Student: The target is the toxin CcdB from Rhodobacterales: MVRQFDVYQLRSRAYVLVLRNDLLEEFPLIPVASLEPLDTPYAAIRGLQPEIELGDLRLRLAPHVLATALPSELDTHIGNVPEHRDAIVRAFDVLLAGV

The starting binder is an antibody Fv, numbered sequentially along each chain: VH: EVQLQQSGAELVKPGASVKLSCTASGFEIILFRLHWVKQRPEQGLEWIGRIAPADGKTKYDPKFQGKATITADTSSNTAYLQLSSLTSEDTAVYYCARLSPGPYWGQGTTLTVSS VL: DIVLTQSQKFMSTSVGDRVSVTCKASQNIGNNLAWYQQKPGQSPKALIYSASNRASGVPDRFTGSGSGTDFTLTISNVQSEDLAEYFCQQYYSDLITFGGGTKLEIK

Predicted structure:
Amino acid sequence: MVRQFDVYQLRSRAYVLVLRNDLLEEFPLIPVASLEPLDTPYAAIRGLQPEIELGDLRLRLAPHVLATALPSELDTHIGNVPEHRDAIVRAFDVLLAGV
Amino acid sequence: EVQLQQSGAELVKPGASVKLSCTASGFEIILFRLHWVKQRPEQGLEWIGRIAPADGKTKYDPKFQGKATITADTSSNTAYLQLSSLTSEDTAVYYCARLSPGPYWGQGTTLTVSS
Amino acid sequence: DIVLTQSQKFMSTSVGDRVSVTCKASQNIGNNLAWYQQKPGQSPKALIYSASNRASGVPDRFTGSGSGTDFTLTISNVQSEDLAEYFCQQYYSDLITFGGGTKLEIK
Repeated sequence: MVRQFDVYQLRSRAYVLVLRNDLLEEFPLIPVASLEPLDTPYAAIRGLQPEIELGDLRLRLAPHVLATALPSELDTHIGNVPEHRDAIVRAFDVLLAGV
Repeated sequence: EVQLQQSGAELVKPGASVKLSCTASGFEIILFRLHWVKQRPEQGLEWIGRIAPADGKTKYDPKFQGKATITADTSSNTAYLQLSSLTSEDTAVYYCARLSPGPYWGQGTTLTVSS
Repeated sequence: DIVLTQSQKFMSTSVGDRVSVTCKASQNIGNNLAWYQQKPGQSPKALIYSASNRASGVPDRFTGSGSGTDFTLTISNVQSEDLAEYFCQQYYSDLITFGGGTKLEIK
């Protein structure tokens, strides 16, 4: 079962973060955001691109790099990062509302 | 396939230093933290410390402060453990590991400190 | 420092038995606990992560349970190849610690 804030690695080797709220599981299309290597150039806007840690894995959220995935496209489940909820939500607040 | 390949066994004299290596395949170390763990004969596992190669930051168990130095070279996908001022208490098997997600452990490097 | 205590240092059992290895943490660590198997002369191998999730390729007879401070690894239908040392590891803290280990002998 795909859950909010799951981290998957796609066949392309890219990492994605599942955004769909768990209460919306009847919607089979799954919104995801890109998780990028820390050495990827990024905009140094406060709160926009927080670091996301899953155990030893360290990545940076790119909330402006969005896609919709079918469950079959989410290849390898890496883990879940509910402890980063506040940072993730804030990143999307910054993206969408500028605050 | 994720693998951690460690350097071969070492026999060294007291007072010397040694540098052990751990080369990753199947993942880029810049994305992860890597850990070093000590296991002495008939004793448990002791966490030495870890490195985050992306920024070079390290953290050590206080017992290994001043004894151990962990470094990494992202271009060769390799982490290192340097141990200084060796004594017989440093005789052990040393593992490198990616503890989560995983875990994945290297095969271990036997270090023997003997006169 | 988070201390992990495995009160049973040695256990002896027979093929087909059910055995439980315990691990107690000195503070609440939630589900941030892994179980490892280490056979003589080998590196540690993961059995359980997140307290109850079996690692890939681990037989169903290995089960993890507990949360907070009290954790259990249960081996049902013990097999002769289960001769090993079993230890817990916490990753709640940046200072990783391990339990002292429990050696399982098979009669």

Where do they meet?

Tutor: Every structure and binding outcome here is computed, with nothing measured experimentally. The heavy chain grips the target's Glu53 to Leu59 stretch, where a turn at Gly55 and Asp56 joins two strands. CDR-H1 and CDR-H3 surround target Asp56, while CDR-H2 meets target Arg58. The heavy chain also touches the target's Pro37 to Asp39 loop.

Student: Heavy Phe32 lies against target Asp56 and Leu57, heavy Arg33 forms a salt bridge with target Glu53, and heavy Ser100's backbone hydrogen-bonds to Asp56. Would Phe32Tyr, Arg33Lys and Ser100Asp together be expected to raise or lower binding?

Tutor: Lower it sharply, most likely. The mutant has no reliable placement on the target. A new carboxylate near target Asp56 may be repelled, but the three swaps cannot be judged separately.

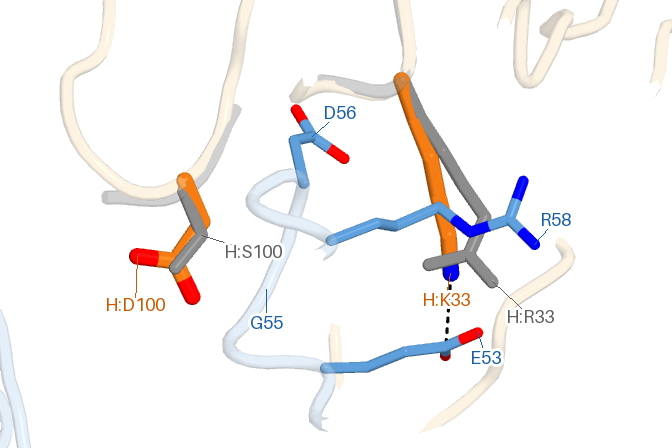
Heavy Arg33Lys and Ser100Asp near target Glu53, Asp56 and Arg58, with old side chains gray, new ones orange and target residues blue. Only one of the repeated predictions is pictured each time, with dashes for its possible hydrogen bonds; the text counts only contacts that most of the models share.

Student: Heavy His35 hydrogen-bonds to target Asp56, and heavy Ala54 touches target Leu38. Compare a heavy Arg33Tyr, His35Asn and Ala54Phe mutant with the start: which is predicted to bind more tightly?

Tutor: The start, by far. No dependable complex emerges. Losing the charge that pairs with target Glu53 could hurt, as could crowding Leu38 with a ring.

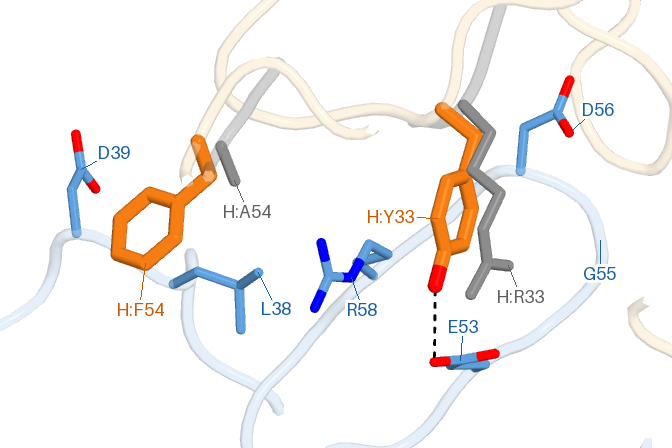
Heavy Arg33Tyr and Ala54Phe beside target Leu38, Glu53, Asp56 and Arg58.

Student: Heavy Pro103, in CDR-H3, has no lasting contact with the target. If we introduce Pro103Ser, should we expect improvement?

Tutor: Yes, improvement is expected, and this becomes the best design so far. Serine makes no lasting contact either, so contacts do not explain the gain. Removing proline's constraint might let the loop settle better.

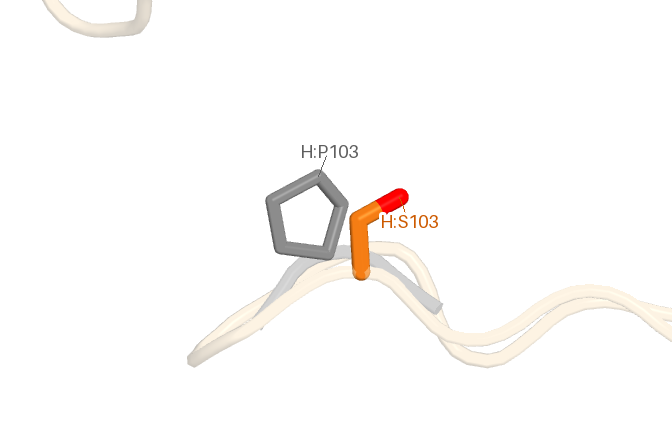
Heavy Pro103Ser, with no target residue near enough to draw.

Student: Heavy Phe27 has no stable contact, heavy Leu31 touches target Tyr15 and Pro37 and pairs backbones with target Arg58, and heavy Ser100 holds target Asp56. Do Phe27Tyr, Leu31Thr and Ser100Trp bring stronger predicted binding?

Tutor: Yes, and all three carry forward. Tyr27 grazes target Arg13. Thr31 keeps the backbone bond and now rests against target Leu59. Trp100 keeps its backbone bonds and covers target Leu54 and Gly55, while heavy Pro101 gains target Leu57. Together the swaps may improve the fit along this stretch, though none earns the credit alone.

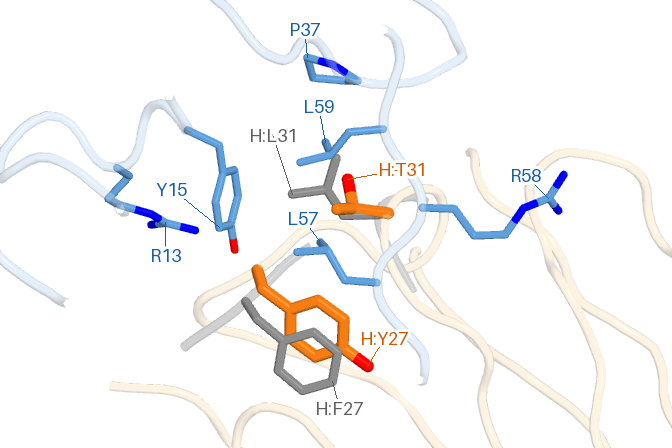
Heavy Leu31Thr and Phe27Tyr with target Arg13, Tyr15, Pro37 and Leu59.

Student: Heavy Tyr27 skims target Arg13, while heavy His35 and the backbone of heavy Leu99 bond to target Asp56. Would Tyr27Trp, His35Phe and Leu99Asn raise or lower predicted binding?

Tutor: Lower it greatly. Trp27 and Asn99 keep the old contacts, but Phe35 loses Asp56. Heavy Trp100 also loses a bond to Asp56, heavy Arg33 its bond to target Gly55, and heavy Ala52 its contact with target Arg58, although heavy Thr31 gains target Leu57. Phenylalanine cannot replace histidine's hydrogen bond, which plausibly unsettles the turn.

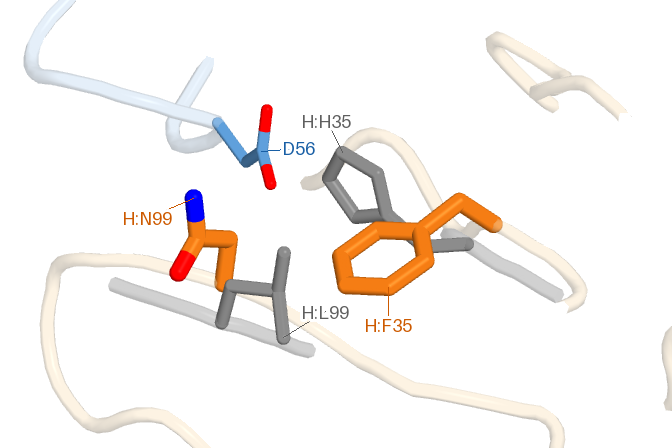
Heavy Leu99Asn and His35Phe around target Asp56.

Student: Besides pairing with target Glu53, heavy Arg33 bonds to the target's Gly55 backbone and lies against Asp56 and Arg58. Which should bind more tightly, Arg33Gln or the best design so far?

Tutor: The best design so far is predicted to. Glutamine keeps the packing and a backbone bond to Asp56 but loses Glu53 and Gly55, and heavy Pro101 leaves target Leu54. Arginine's polar contacts apparently outweigh its nearness to the positive target Arg58.

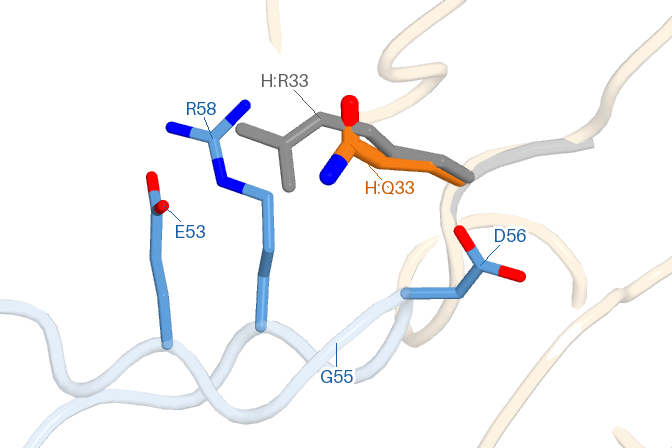
Heavy Arg33Gln with target Glu53, Gly55, Asp56 and Arg58.

Student: Heavy Phe32 and Trp100 flank the target's turn, and heavy Ala52 touches target Arg58. Should we expect improvement from Phe32Thr, Ala52Asp and Trp100Ile?

Tutor: No, expect a steep decline, with no trustworthy bound arrangement. Removing both rings may strip support from the turn, and aspartate may not fit where alanine sits.

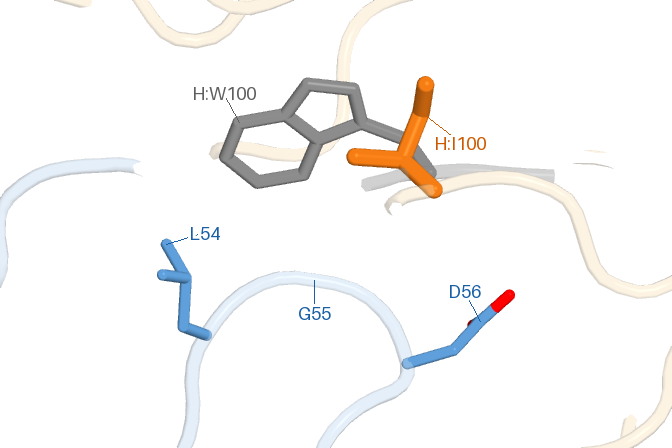
Heavy Trp100Ile beside target Leu54, Gly55 and Asp56.

Student: Heavy Ile30 rests against target Asp39. Does Ile30Leu bring stronger binding?

Tutor: No, predicted binding is about the same, so Ile30 stays. Leucine touches Asp39 too, suggesting that either branching pattern fits.

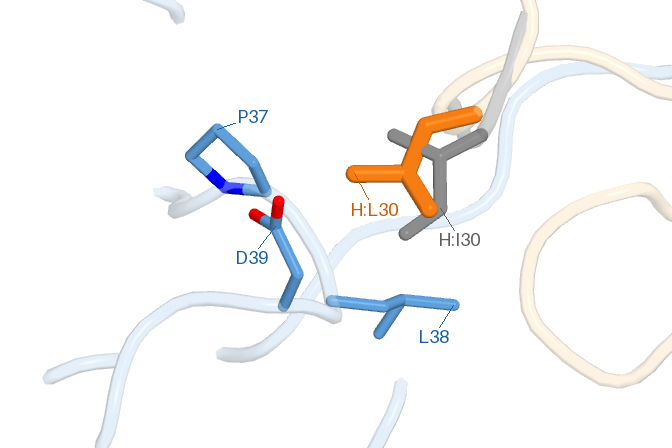
Heavy Ile30Leu beside target Pro37, Leu38 and Asp39.

Student: Heavy Thr31 touches target Leu59, heavy Arg33 holds target Glu53 and Gly55, and heavy Trp100 covers target Leu54 and Gly55. Would Thr31Leu, Arg33Lys and Trp100Thr be expected to raise or lower binding?

Tutor: Lower it greatly. Leu31 trades Leu59 for target Pro37. Lys33 keeps the salt bridge but misses Gly55, Thr100 retains only backbone bonds, and heavy Pro101 loses Leu54. Charge alone seems insufficient to preserve the fit.

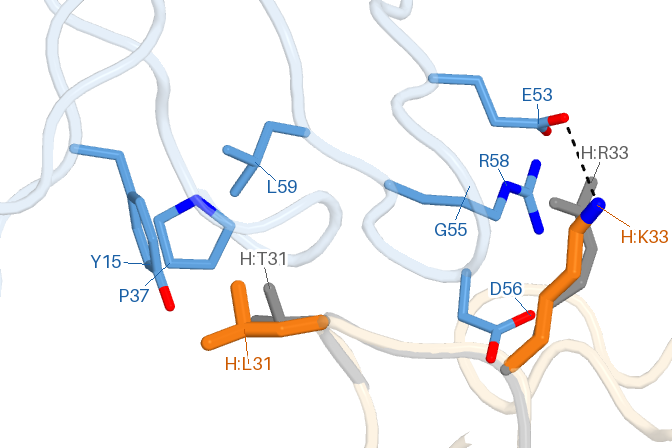
Heavy Arg33Lys and Thr31Leu with target Pro37, Glu53, Gly55 and Leu59.

Student: Heavy Ala54 touches target Leu38, heavy Leu99's backbone bonds to target Asp56, and heavy Pro101 nestles against target Leu54, Leu57 and Ile78. How does Ala54Ser with Leu99Trp and Pro101Val compare with the best design so far?

Tutor: Its predicted binding is far weaker, and its placement uncertain. Added bulk and the loss of proline's ring may reshape CDR-H3.

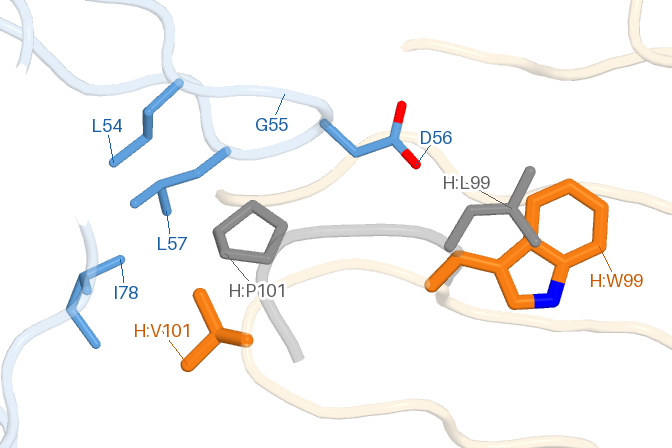
Heavy Pro101Val and Leu99Trp near target Leu54, Asp56, Leu57 and Ile78.

Student: Heavy Gly102 has no steady target contact. Should we expect improvement from Gly102Asp with heavy Thr31Leu and Arg33Lys?

Tutor: No, expect a large decline. Leu31 again meets target Pro37, Lys33 misses target Gly55, and Asp102 finds no partner. Heavy Pro101 loses target Leu54 and Leu57, so replacing glycine may also distort the loop.

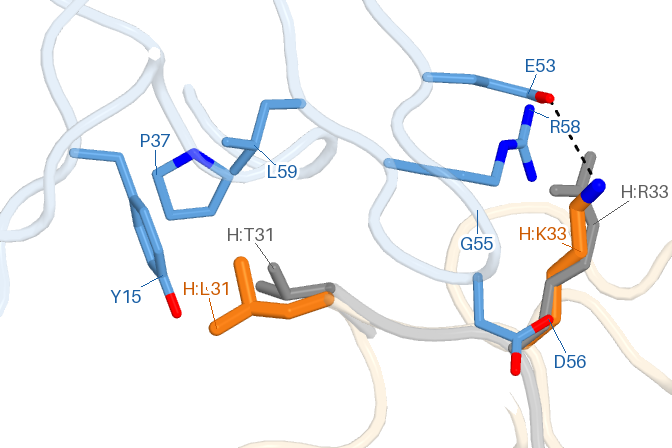
Heavy Arg33Lys and Thr31Leu beside target Pro37, Glu53, Gly55 and Leu59.

Student: Heavy Gly26's backbone bonds to target Arg13, heavy Ile30 touches target Asp39, and heavy Pro101 sits on its hydrophobic patch. Do Gly26Asn, Ile30Thr and Pro101Leu strengthen binding?

Tutor: No, predicted binding weakens drastically, without a convincing complex. Proline's shape may matter more than hydrophobicity, though neither Pro101 swap comes alone.

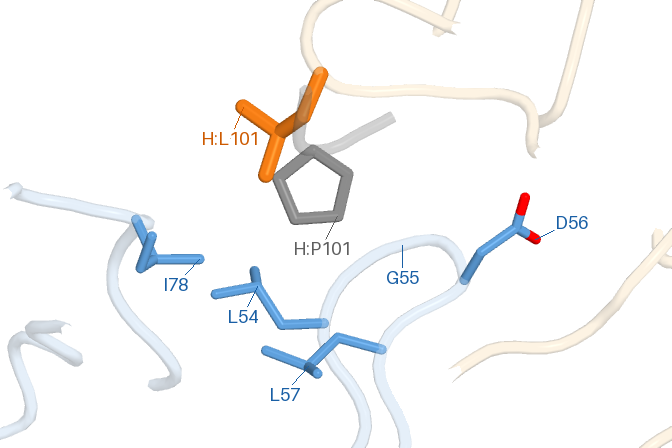
Heavy Pro101Leu against target Leu54, Leu57 and Ile78.

Student: Heavy Ala52 touches target Arg58, and heavy Asp55 forms a salt bridge with it. Would Ala52Tyr and Asp55Trp, with heavy Ile30Lys beside target Asp39, raise or lower predicted binding?

Tutor: Lower it severely, leaving no credible placement. The salt bridge becomes impossible, and large rings probably crowd Arg58.

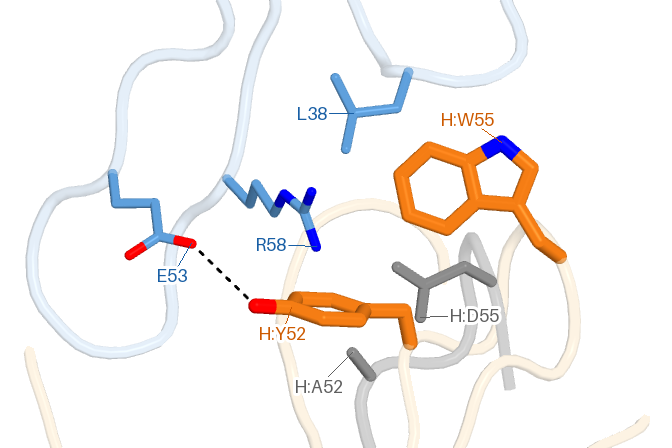
Heavy Ala52Tyr and Asp55Trp near target Leu38, Glu53 and Arg58.

Student: Take heavy Gly26Ala and Tyr27Gly, beside target Arg13, with heavy Arg33Asp, facing target Glu53. Which is predicted to bind more tightly, this mutant or the best design so far?

Tutor: The latter, by a wide margin. The mutant's contacts are uncertain, but an acid near target Glu53 and Asp56 is plausibly repelled.

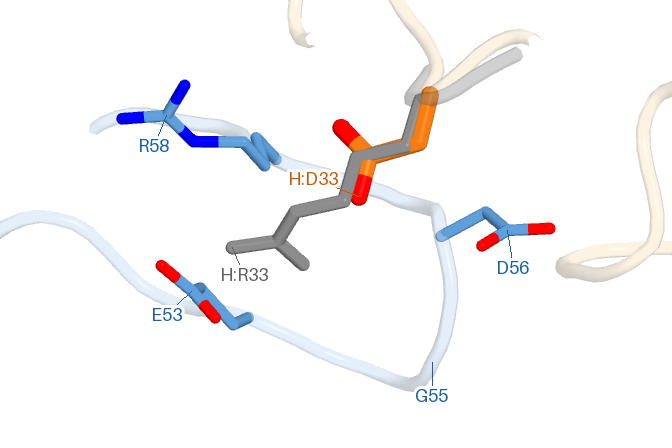
Heavy Arg33Asp, overlaid on the earlier design's pose, with target Glu53, Asp56 and Arg58.

Student: Heavy Trp100 covers target Leu54 and Gly55. Should Trp100Asn improve the binder?

Tutor: No, expect no meaningful change, so Trp100 stays. Asparagine loses that packing but keeps the backbone bonds to target Asp56, suggesting the ring is dispensable.

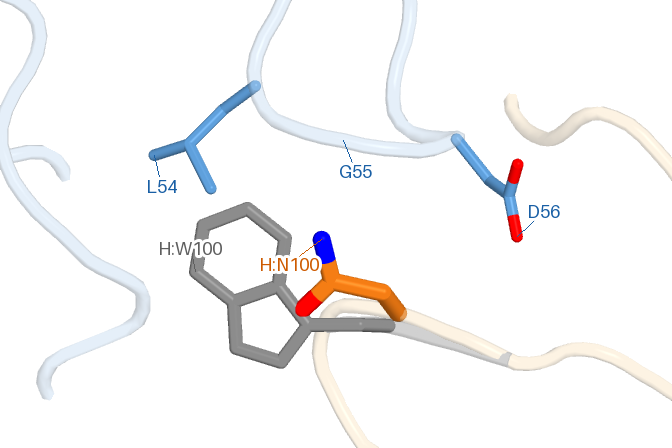
Heavy Trp100Asn beside target Leu54, Gly55 and Asp56.

Student: Heavy Phe32 touches target Asp56 and Leu57, while light Ala55 and Tyr91 lack stable target contacts. Do heavy Phe32Tyr, light Ala55Tyr and light Tyr91Asp strengthen binding?

Tutor: Yes, stronger binding is predicted, and all three are kept. Tyr32 preserves the packing and adds a hydrogen bond to target Tyr15. That may explain the gain, although the light swaps, still without steady contacts, could act indirectly.

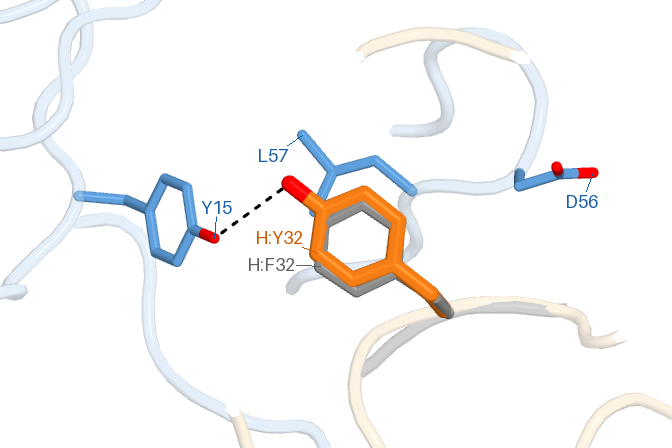
Heavy Phe32Tyr with target Tyr15, Asp56 and Leu57.

Student: Heavy Thr31, Arg33 and Asp55 meet target Leu59, Glu53 and Arg58 respectively. Would Thr31Ile, Arg33Gly and Asp55Ser raise or lower predicted binding?

Tutor: Lower it sharply. No reliable complex forms, perhaps because the salt bridges are gone.

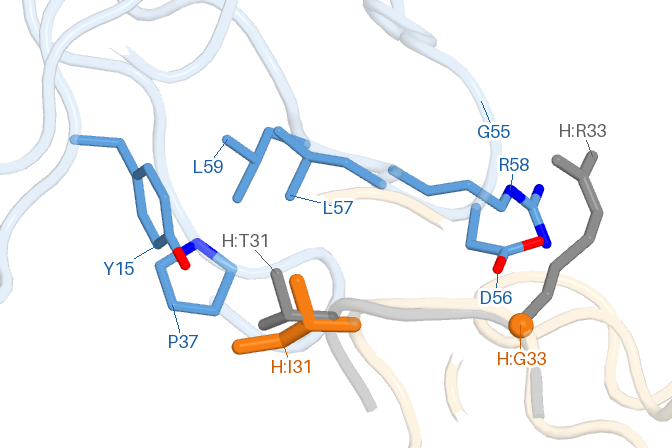
Heavy Thr31Ile and Arg33Gly, overlaid on the earlier design's pose, with target Asp56, Arg58 and Leu59.

Student: Heavy Tyr32 bonds to target Tyr15, while heavy Arg33 and Trp100 clasp the turn. Compare Tyr32Phe, Arg33Lys and Trp100Thr together with the best design so far: which should bind more tightly?

Tutor: The predictions favor the best design so far. Phe32 loses Tyr15, Lys33 keeps target Glu53 but misses Gly55, and Thr100 keeps only backbone bonds. Heavy Pro101 also loses target Gly55. These losses probably add up.

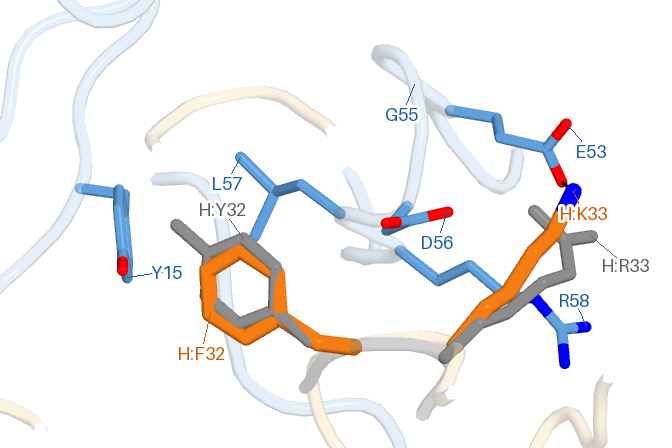
Heavy Arg33Lys and Tyr32Phe with target Tyr15, Glu53, Gly55 and Asp56.

Student: Which design is best overall?

Tutor: The one with heavy Phe27Tyr, Leu31Thr, Phe32Tyr, Ser100Trp and Pro103Ser, plus light Ala55Tyr and Tyr91Asp. It is predicted to bind far better than the start, with a confidently modelled interface: VH: EVQLQQSGAELVKPGASVKLSCTASGYEIITYRLHWVKQRPEQGLEWIGRIAPADGKTKYDPKFQGKATITADTSSNTAYLQLSSLTSEDTAVYYCARLWPGSYWGQGTTLTVSS VL: DIVLTQSQKFMSTSVGDRVSVTCKASQNIGNNLAWYQQKPGQSPKALIYSASNRYSGVPDRFTGSGSGTDFTLTISNVQSEDLAEYFCQQDYSDLITFGGGTKLEIK

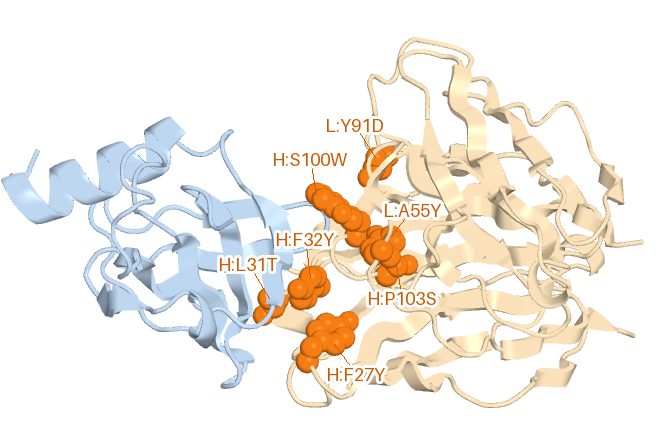
The final complex, with the target pale blue, the binder pale orange and side chains that differ from the start as orange spheres.

Student: What does this target want from a binder?

Tutor: The predictions favor surrounding target Asp56 with hydrogen bonds, from heavy His35 and the backbones of heavy positions 33, 99 and 100. They favor opposite charges on either side: heavy Arg33, which also reaches target Gly55, for target Glu53, and heavy Asp55 for target Arg58. Around these sit heavy Tyr32 at target Tyr15, heavy Thr31 at target Leu59, and heavy Pro101 on target Leu54, Leu57 and Ile78. Heavy position 30 tolerates leucine, and 100 asparagine.

They disfavor replacing heavy Arg33 or Pro101, adding acids near the turn, and enlarging heavy Ala52 or Ala54. Of these warnings, only the Arg33 one is backed by a swap made alone.